The starting design was an antibody Fv modelled against an AP2-like integrase N-terminal domain-containing protein from Cellulomonas. All structures and changes in binding were computed predictions, and none was checked by experiment.

Target sequence: MSPKPLARQRADGGVTYQVKWRLGGTRAGAWASESFTSERAAQRFCLDVEDAGMQWPDGWVKGQGYVQAVEPAAPVTTYADVAA

Starting design: VH: DVQLQESGPSLVKPSQTLSLTCSVTGDSVTSEDWSWIRKFPGNRLEYMGFVSKEGEAYYNPSLKSRISITRDTSKNQYYLDLNSVTTEDTATYYCANGDLDYWGQGTLVTVSA VL: DIVLTQSPATLSVTPGNSVSLSCRASQSVDFDLHWYQQKSHESPRLLIKYANTLESGIPSRFSGSGSGTDFTLSINSVETEDFGMYFCQQDDSSISTFGGGTKLEIK

Backbone model:
Amino acid sequence: MSPKPLARQRADGGVTYQVKWRLGGTRAGAWASESFTSERAAQRFCLDVEDAGMQWPDGWVKGQGYVQAVEPAAPVTTYADVAA
Amino acid sequence: DVQLQESGPSLVKPSQTLSLTCSVTGDSVTSEDWSWIRKFPGNRLEYMGFVSKEGEAYYNPSLKSRISITRDTSKNQYYLDLNSVTTEDTATYYCANGDLDYWGQGTLVTVSA
Amino acid sequence: DIVLTQSPATLSVTPGNSVSLSCRASQSVDFDLHWYQQKSHESPRLLIKYANTLESGIPSRFSGSGSGTDFTLSINSVETEDFGMYFCQQDDSSISTFGGGTKLEIK
């Protein structure tokens, strides 16, 4: 099952986006979840989960996000980046 | 698009083994989990179990050790075997994927002497 | 086992009116509650995933709400093709369970 952001309305009227998935992408896997206040951040995280084989993305800590701040080499802009 | 088709006998005698096949097209049997569900007379649905994409089977405890779900990756099929059936096993049997968004047509199996 | 209790068992409605169907879980299932429609001689059809997420191709008159133990399927302005059985399904456990169903019929 590919993850999607699930919109949840808070009591104060704000919106939270939950990403929920089975670890390993199988019914036998445990449920995992993460919450976001930004839909775009949740959508990006869904892609990271898929890229990680439906596991937690490397370097991500639940509730904190990516905590290993090793600055990657600046990427070279590609045609795919420009066309977006 | 994914298509699922149940096949097997429509009549089984008590104490025999009910054996059904699900043929999967449009997806590999190794790419998802695959489920068996049955609907009894009176519209009660029961989730019977599944075989995972890794090939491990998981069963509803209510079926105890009477159930076996297996697959054949070369035929792109998976199977239900239900041992020692009684008339209470009369139901329409469905195959479905793990997310239950693709279902077969269902096949009625009657258990009768 | 997580028991899902659907009510009412039968709901009679005149086309054009709106209805709500209830599903209650014996313990919390978080948001892992899905709704299916089954018409006579057809297989179940997924309508709503994760309590409130409408499946692609399902008319917008269908909506879902709830979390934990209390869930509702709402149909705004029922159409003649909506009559049939409706089931809720919990997916919190790897072995799922279904509610007993609500029959939606013409009044």

Binder residues are marked HC (heavy chain) or LC (light chain), and unmarked residues belong to the target. Numbering is sequential along each chain.

The heavy chain and CDR-L3 surrounded the target loop from Gly24 to Ala28, converging on Arg27. The light chain also covered the strand residues Leu6, Arg8, Lys20, Arg22 and Trp31, forming salt bridges to Lys20 on this largely basic surface.

## Design 1

LC Asn52Glu ranked far lower than the parent sequence. The CDR-L2 asparagine had hydrogen-bonded to Arg8 and the backbone of Ala7. Glutamate could in principle pair with arginine, but no reliable complex was obtained, leaving the loss unexplained.

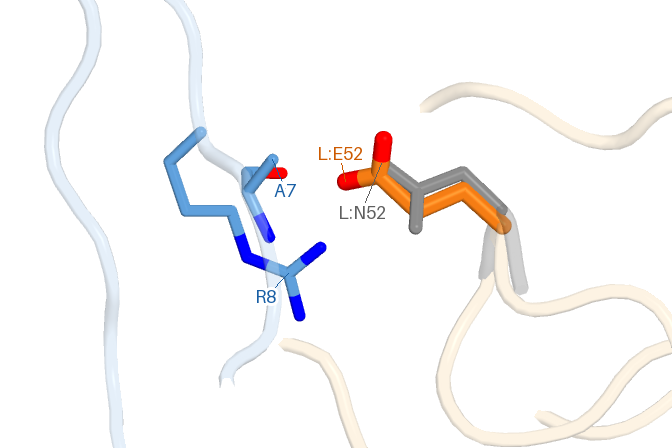
LC Asn52Glu is overlaid on the parent pose, with the old side chain gray, the new one orange, and target Ala7 and Arg8 blue. Throughout, dashed lines are the polar contacts of just the one model drawn; a bond that most other predictions lack is treated as absent in the text.

## Design 2

HC Phe50Tyr was predicted to be strongly deleterious. This CDR-H2 ring had rested against Arg27 and Ala28. The variant could not be placed with confidence, but the added hydroxyl may have crowded the loop or been buried without a partner.

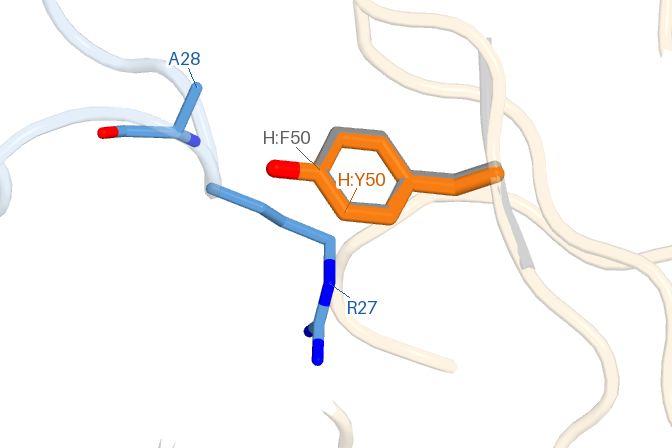
HC Phe50Tyr is overlaid on the parent pose beside target Arg27 and Ala28.

## Design 3

With LC Asp32Thr, the Fv was predicted to bind more weakly. The CDR-L1 aspartate had formed a salt bridge with Lys20 and lain against Trp31. A branched threonine may reach lysine poorly, although its position was uncertain.

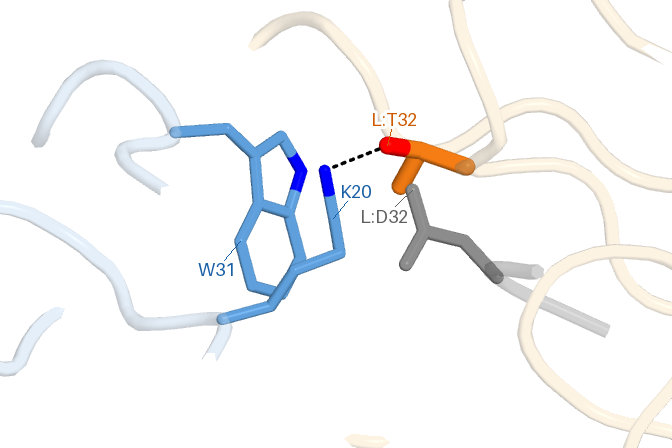
LC Asp32Thr is shown with target Lys20 and Trp31.

## Design 4

Together, HC Tyr58Phe, HC Gly98Ser, LC Lys49His and LC Ser94Tyr ranked lower. In the parent sequence, HC Tyr58 contacted Ala28, the framework residue LC Lys49 grazed Met1, and the backbones of HC Gly98 and LC Ser94 hydrogen-bonded to Arg27. Added bulk around Arg27 was a possible cause, but no dependable pose emerged and no mutation was isolated.

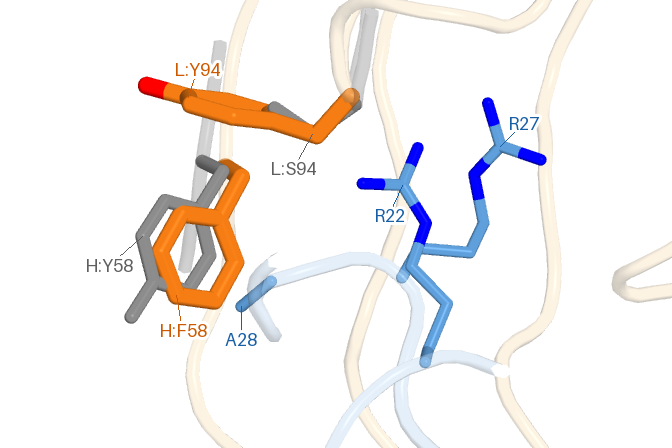
LC Ser94Tyr and HC Tyr58Phe appear with target Arg22, Arg27 and Ala28.

## Design 5

LC Tyr50Lys was predicted to be very harmful. The CDR-L2 tyrosine had packed against Met1, Leu6 and Trp31. A positive charge plausibly suited this hydrophobic patch and its basic surroundings poorly, though the new contacts could not be established.

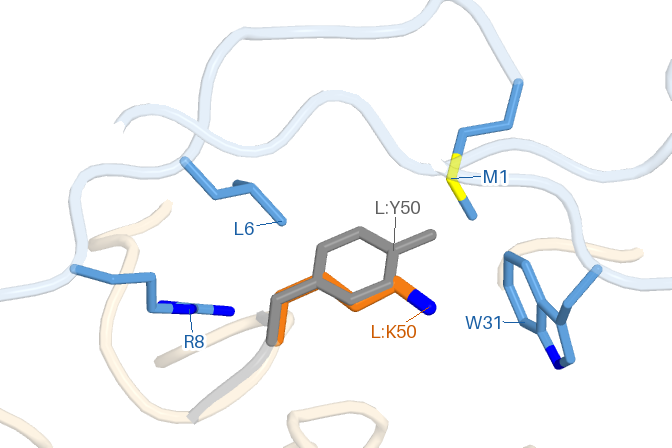
LC Tyr50Lys is superimposed on the parent pose near target Met1, Leu6, Arg8 and Trp31.

## Design 6

A much lower ranking followed LC Asn52Asp. Like glutamate, aspartate lacks the donor group of the amide that had bonded to Ala7 and Arg8. That may have mattered in the starting sequence, but without a trustworthy pose the cause remained open.

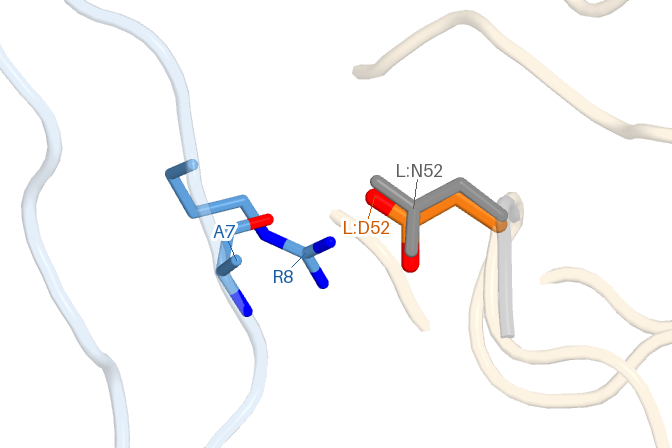
LC Asn52Asp is superimposed on the parent pose near target Ala7 and Arg8.

## Design 7

LC Ser94Ala was predicted to be beneficial, and this design became the parent sequence. The CDR-L3 residue still hydrogen-bonded to Arg27 through its backbone, suggesting that the hydroxyl was dispensable. Elsewhere, LC Asn52 lost its bond to the Ala7 backbone. These contacts did not account for the gain.

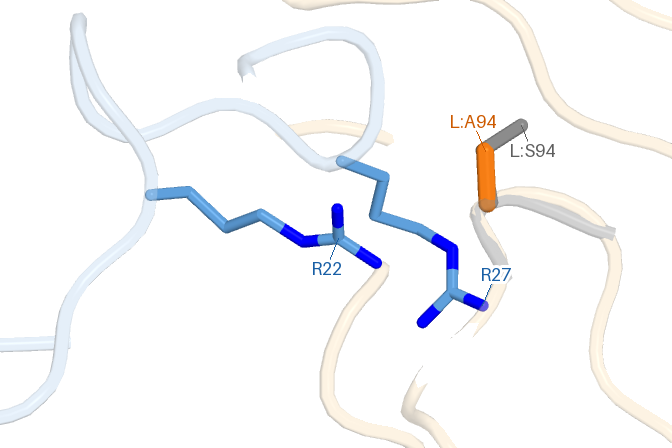
LC Ser94Ala is shown with target Arg22 and Arg27.

## Design 8

HC Asp33Glu ranked lower than the new parent sequence. Both acids at this CDR-H1 position packed against Thr26 and Arg27 and hydrogen-bonded to Thr26 and the Arg27 backbone. However, HC Lys53 lost its bond to the Gly24 backbone, so the longer side chain may have shifted the fit against the loop.

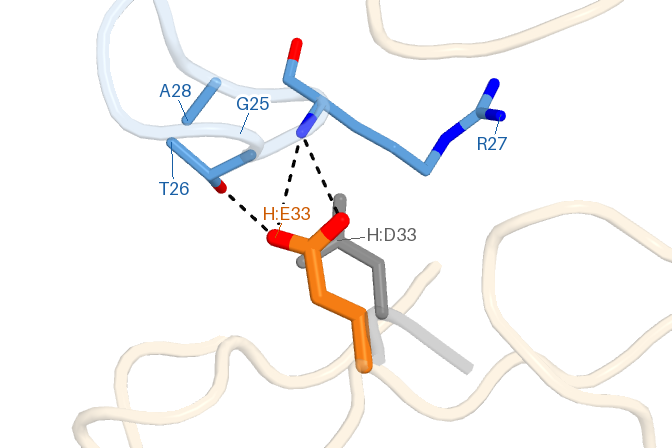
HC Asp33Glu appears beside target Gly25, Thr26, Arg27 and Ala28.

## Design 9

HC Asp99Glu was predicted to be neutral and was not adopted here. Either acid in CDR-H3 lay against Met1, a contact apparently tolerant of extra length.

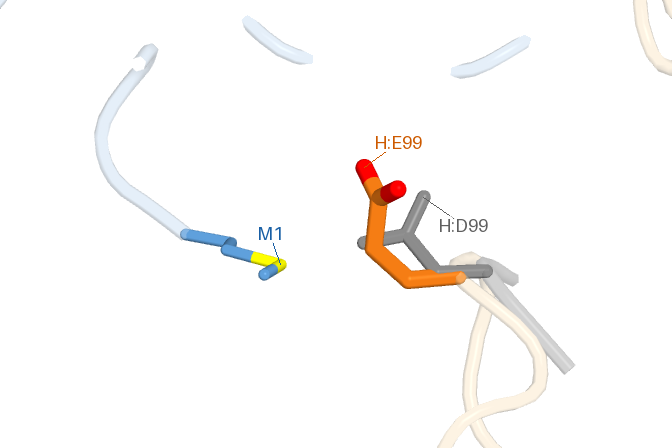
HC Asp99Glu is shown with target Met1.

## Design 10

LC Tyr50Ser was predicted to be harmless, but the parent sequence was kept. The tyrosine, which by now packed only against Leu6, gave way to a serine with no persistent contact. LC Phe31 gained contact with Leu6 and may have compensated. This hinted that lysine's charge, more than loss of the ring, had hurt design 5, although the parent sequences differed.

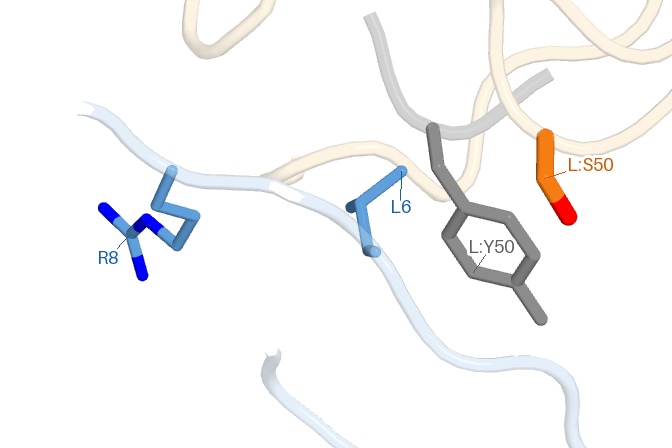
LC Tyr50Ser appears with target Leu6 and Arg8.

## Design 11

The ranking was essentially unchanged by LC Ala94Val, and alanine stayed. Valine preserved the backbone hydrogen bond to Arg27, consistent with room for either small nonpolar side chain.

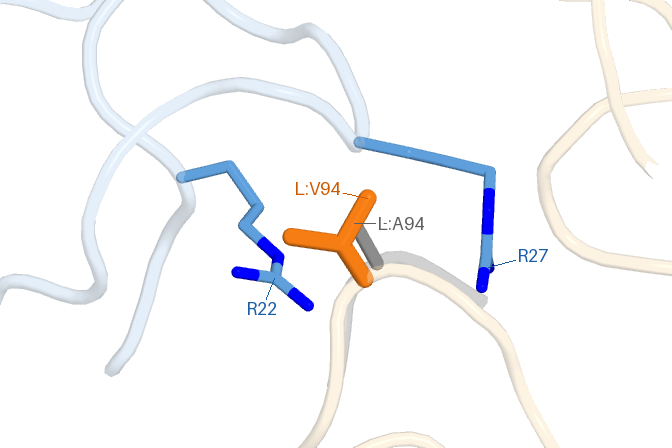
LC Ala94Val is shown beside target Arg22 and Arg27.

## Design 12

The Fv carrying HC Gly98Ile, LC Tyr50Asp, LC Asp91Asn and LC Ala94Glu was predicted to bind far more weakly. Previously, Arg27 had been held by the backbones of HC Gly98 and LC Ala94 and a salt bridge from LC Asp91, whose backbone also bonded to Arg22. LC Tyr50 had contacted Leu6. Crowding Arg27 while neutralizing its partner could explain the loss, but the pose was unresolved and the effects inseparable.

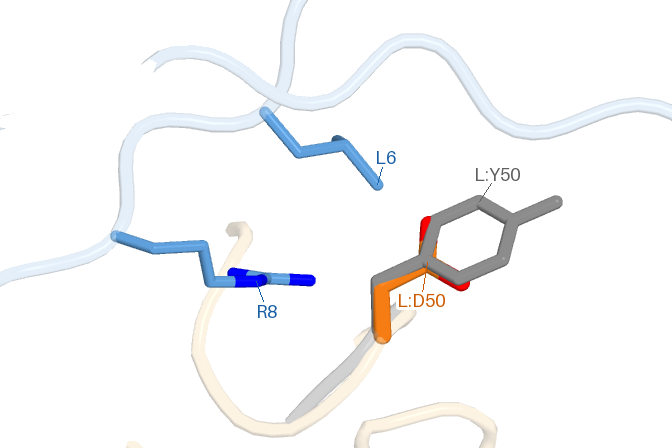
LC Tyr50Asp is overlaid on the parent pose with target Leu6 and Arg8.

## Design 13

Combining HC Asp33Arg, HC Lys53Arg, HC Glu54Arg and LC Asp92Ile was predicted to be highly deleterious. HC Asp33 had engaged Thr26 and Arg27, while in CDR-H2, HC Lys53 bonded to Gly24 and HC Glu54 skimmed the loop. The LC Asp92 backbone had bonded to Arg22 and Trp31. No reliable complex emerged, but replacing acids with arginines may have repelled the basic site.

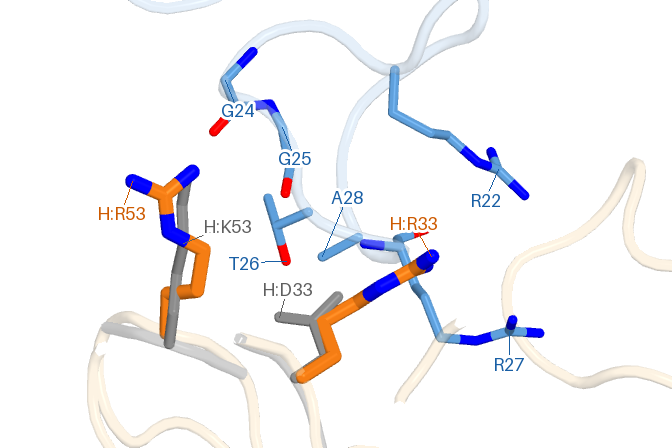
HC Asp33Arg and HC Lys53Arg are overlaid on the parent pose with target Arg22 and Gly24 through Ala28.

## Design 14

HC Asp33Gln was predicted to be harmful. Glutamine kept the contacts with Thr26 and Arg27, yet the bond from HC Lys53 to Gly24 disappeared again. Because glutamate and glutamine behaved alike, length seemed a likelier cause than charge.

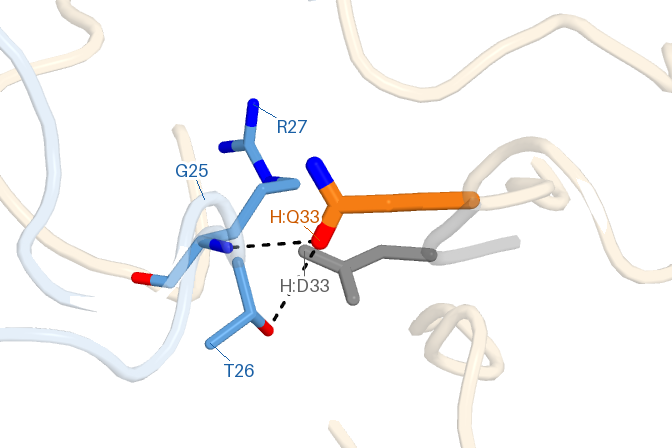
HC Asp33Gln appears with target Gly25, Thr26 and Arg27.

## Design 15

With HC Asp99Glu, LC Asp32Asn, LC Asn52Glu and LC Asp92Leu, the Fv was predicted to bind more tightly, and all four entered the parent sequence. LC Glu52 packed against Arg8 and formed a salt bridge with it, where asparagine had only brushed Ala7 and Arg8. LC Asn32 stayed against Trp31 and replaced the Lys20 salt bridge with a hydrogen bond. LC Leu92 kept the backbone bond to Trp31 but not to Arg22, and HC Glu99 scarcely reached Met1.

Elsewhere, HC Lys53 gained contact with Gly25, and the backbones of LC Tyr50 and LC Asp91 gained bonds to Arg8 and Trp31, respectively. LC Asp91 lost its salt bridge to Arg27.

No single mutation could be credited. LC Asn52Glu had ranked far lower alone, so its effect probably depended on context. Here, for example, the Ala7 bond was already gone.

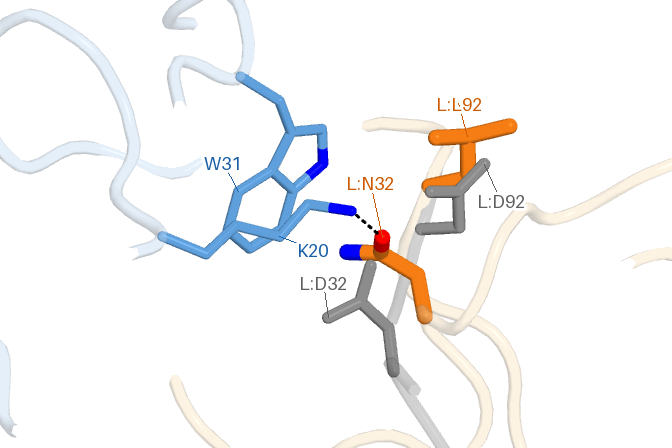
LC Asp32Asn and LC Asp92Leu are shown with target Lys20 and Trp31.

## Design 16

On its own, HC Asp33Arg ranked far lower and was discarded. Aspartate had still hydrogen-bonded to Thr26 and the Arg27 backbone, whereas the variant had no well-defined pose. Arginine probably combined excess length with repulsion from Arg27.

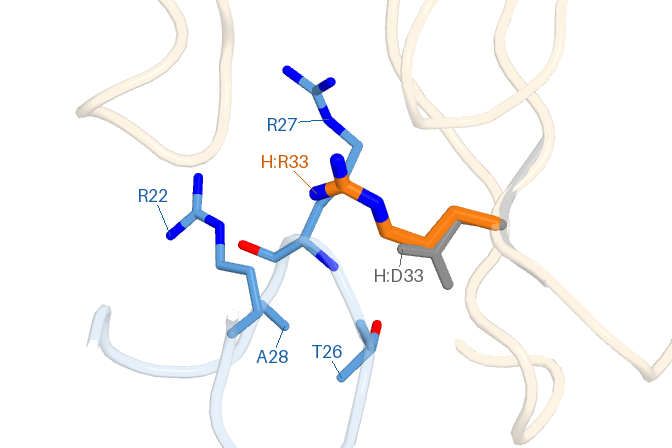
HC Asp33Arg is superimposed on the parent pose near target Arg22, Thr26, Arg27 and Ala28.

## Resulting design and target preferences

Design 15 was the best overall and ranked far higher than the start, with a moderately confident predicted interface. It carried HC Asp99Glu, LC Asp32Asn, LC Asn52Glu, LC Asp92Leu and LC Ser94Ala.

Final design: VH: DVQLQESGPSLVKPSQTLSLTCSVTGDSVTSEDWSWIRKFPGNRLEYMGFVSKEGEAYYNPSLKSRISITRDTSKNQYYLDLNSVTTEDTATYYCANGELDYWGQGTLVTVSA VL: DIVLTQSPATLSVTPGNSVSLSCRASQSVDFNLHWYQQKSHESPRLLIKYAETLESGIPSRFSGSGSGTDFTLSINSVETEDFGMYFCQQDLSAISTFGGGTKLEIK

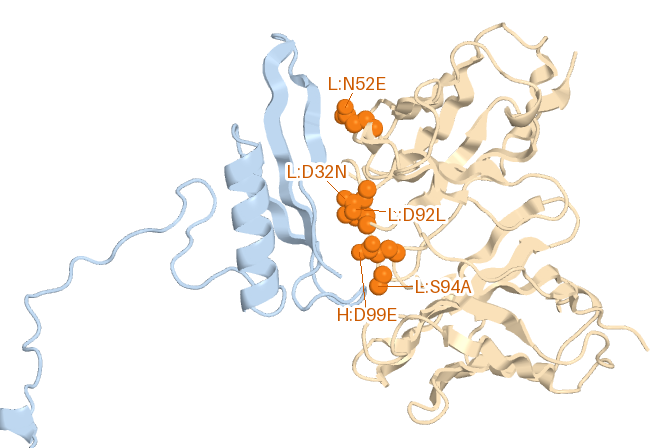
The final complex shows the target in pale blue, the binder in pale orange, and side chains that differ from the start as orange spheres.

The predictions favored a close fit around the Arg27 loop: a short aspartate at HC 33, phenylalanine at HC 50, and alanine or valine at LC 94. Backbone hydrogen bonds from HC Gly98 and CDR-L3 carried much of the remaining interface. Along the strands, the favored combination offered Lys20 an acid at LC 30 and an amide at LC 32, and paired Arg8 with glutamate at LC 52, though that glutamate succeeded only alongside other mutations. HC 99 accepted either acid, and LC 50 accepted tyrosine or serine. The predictions argued against longer side chains at HC 33, tyrosine at HC 50, threonine at LC 32, and new positive charge at HC 33 or LC 50.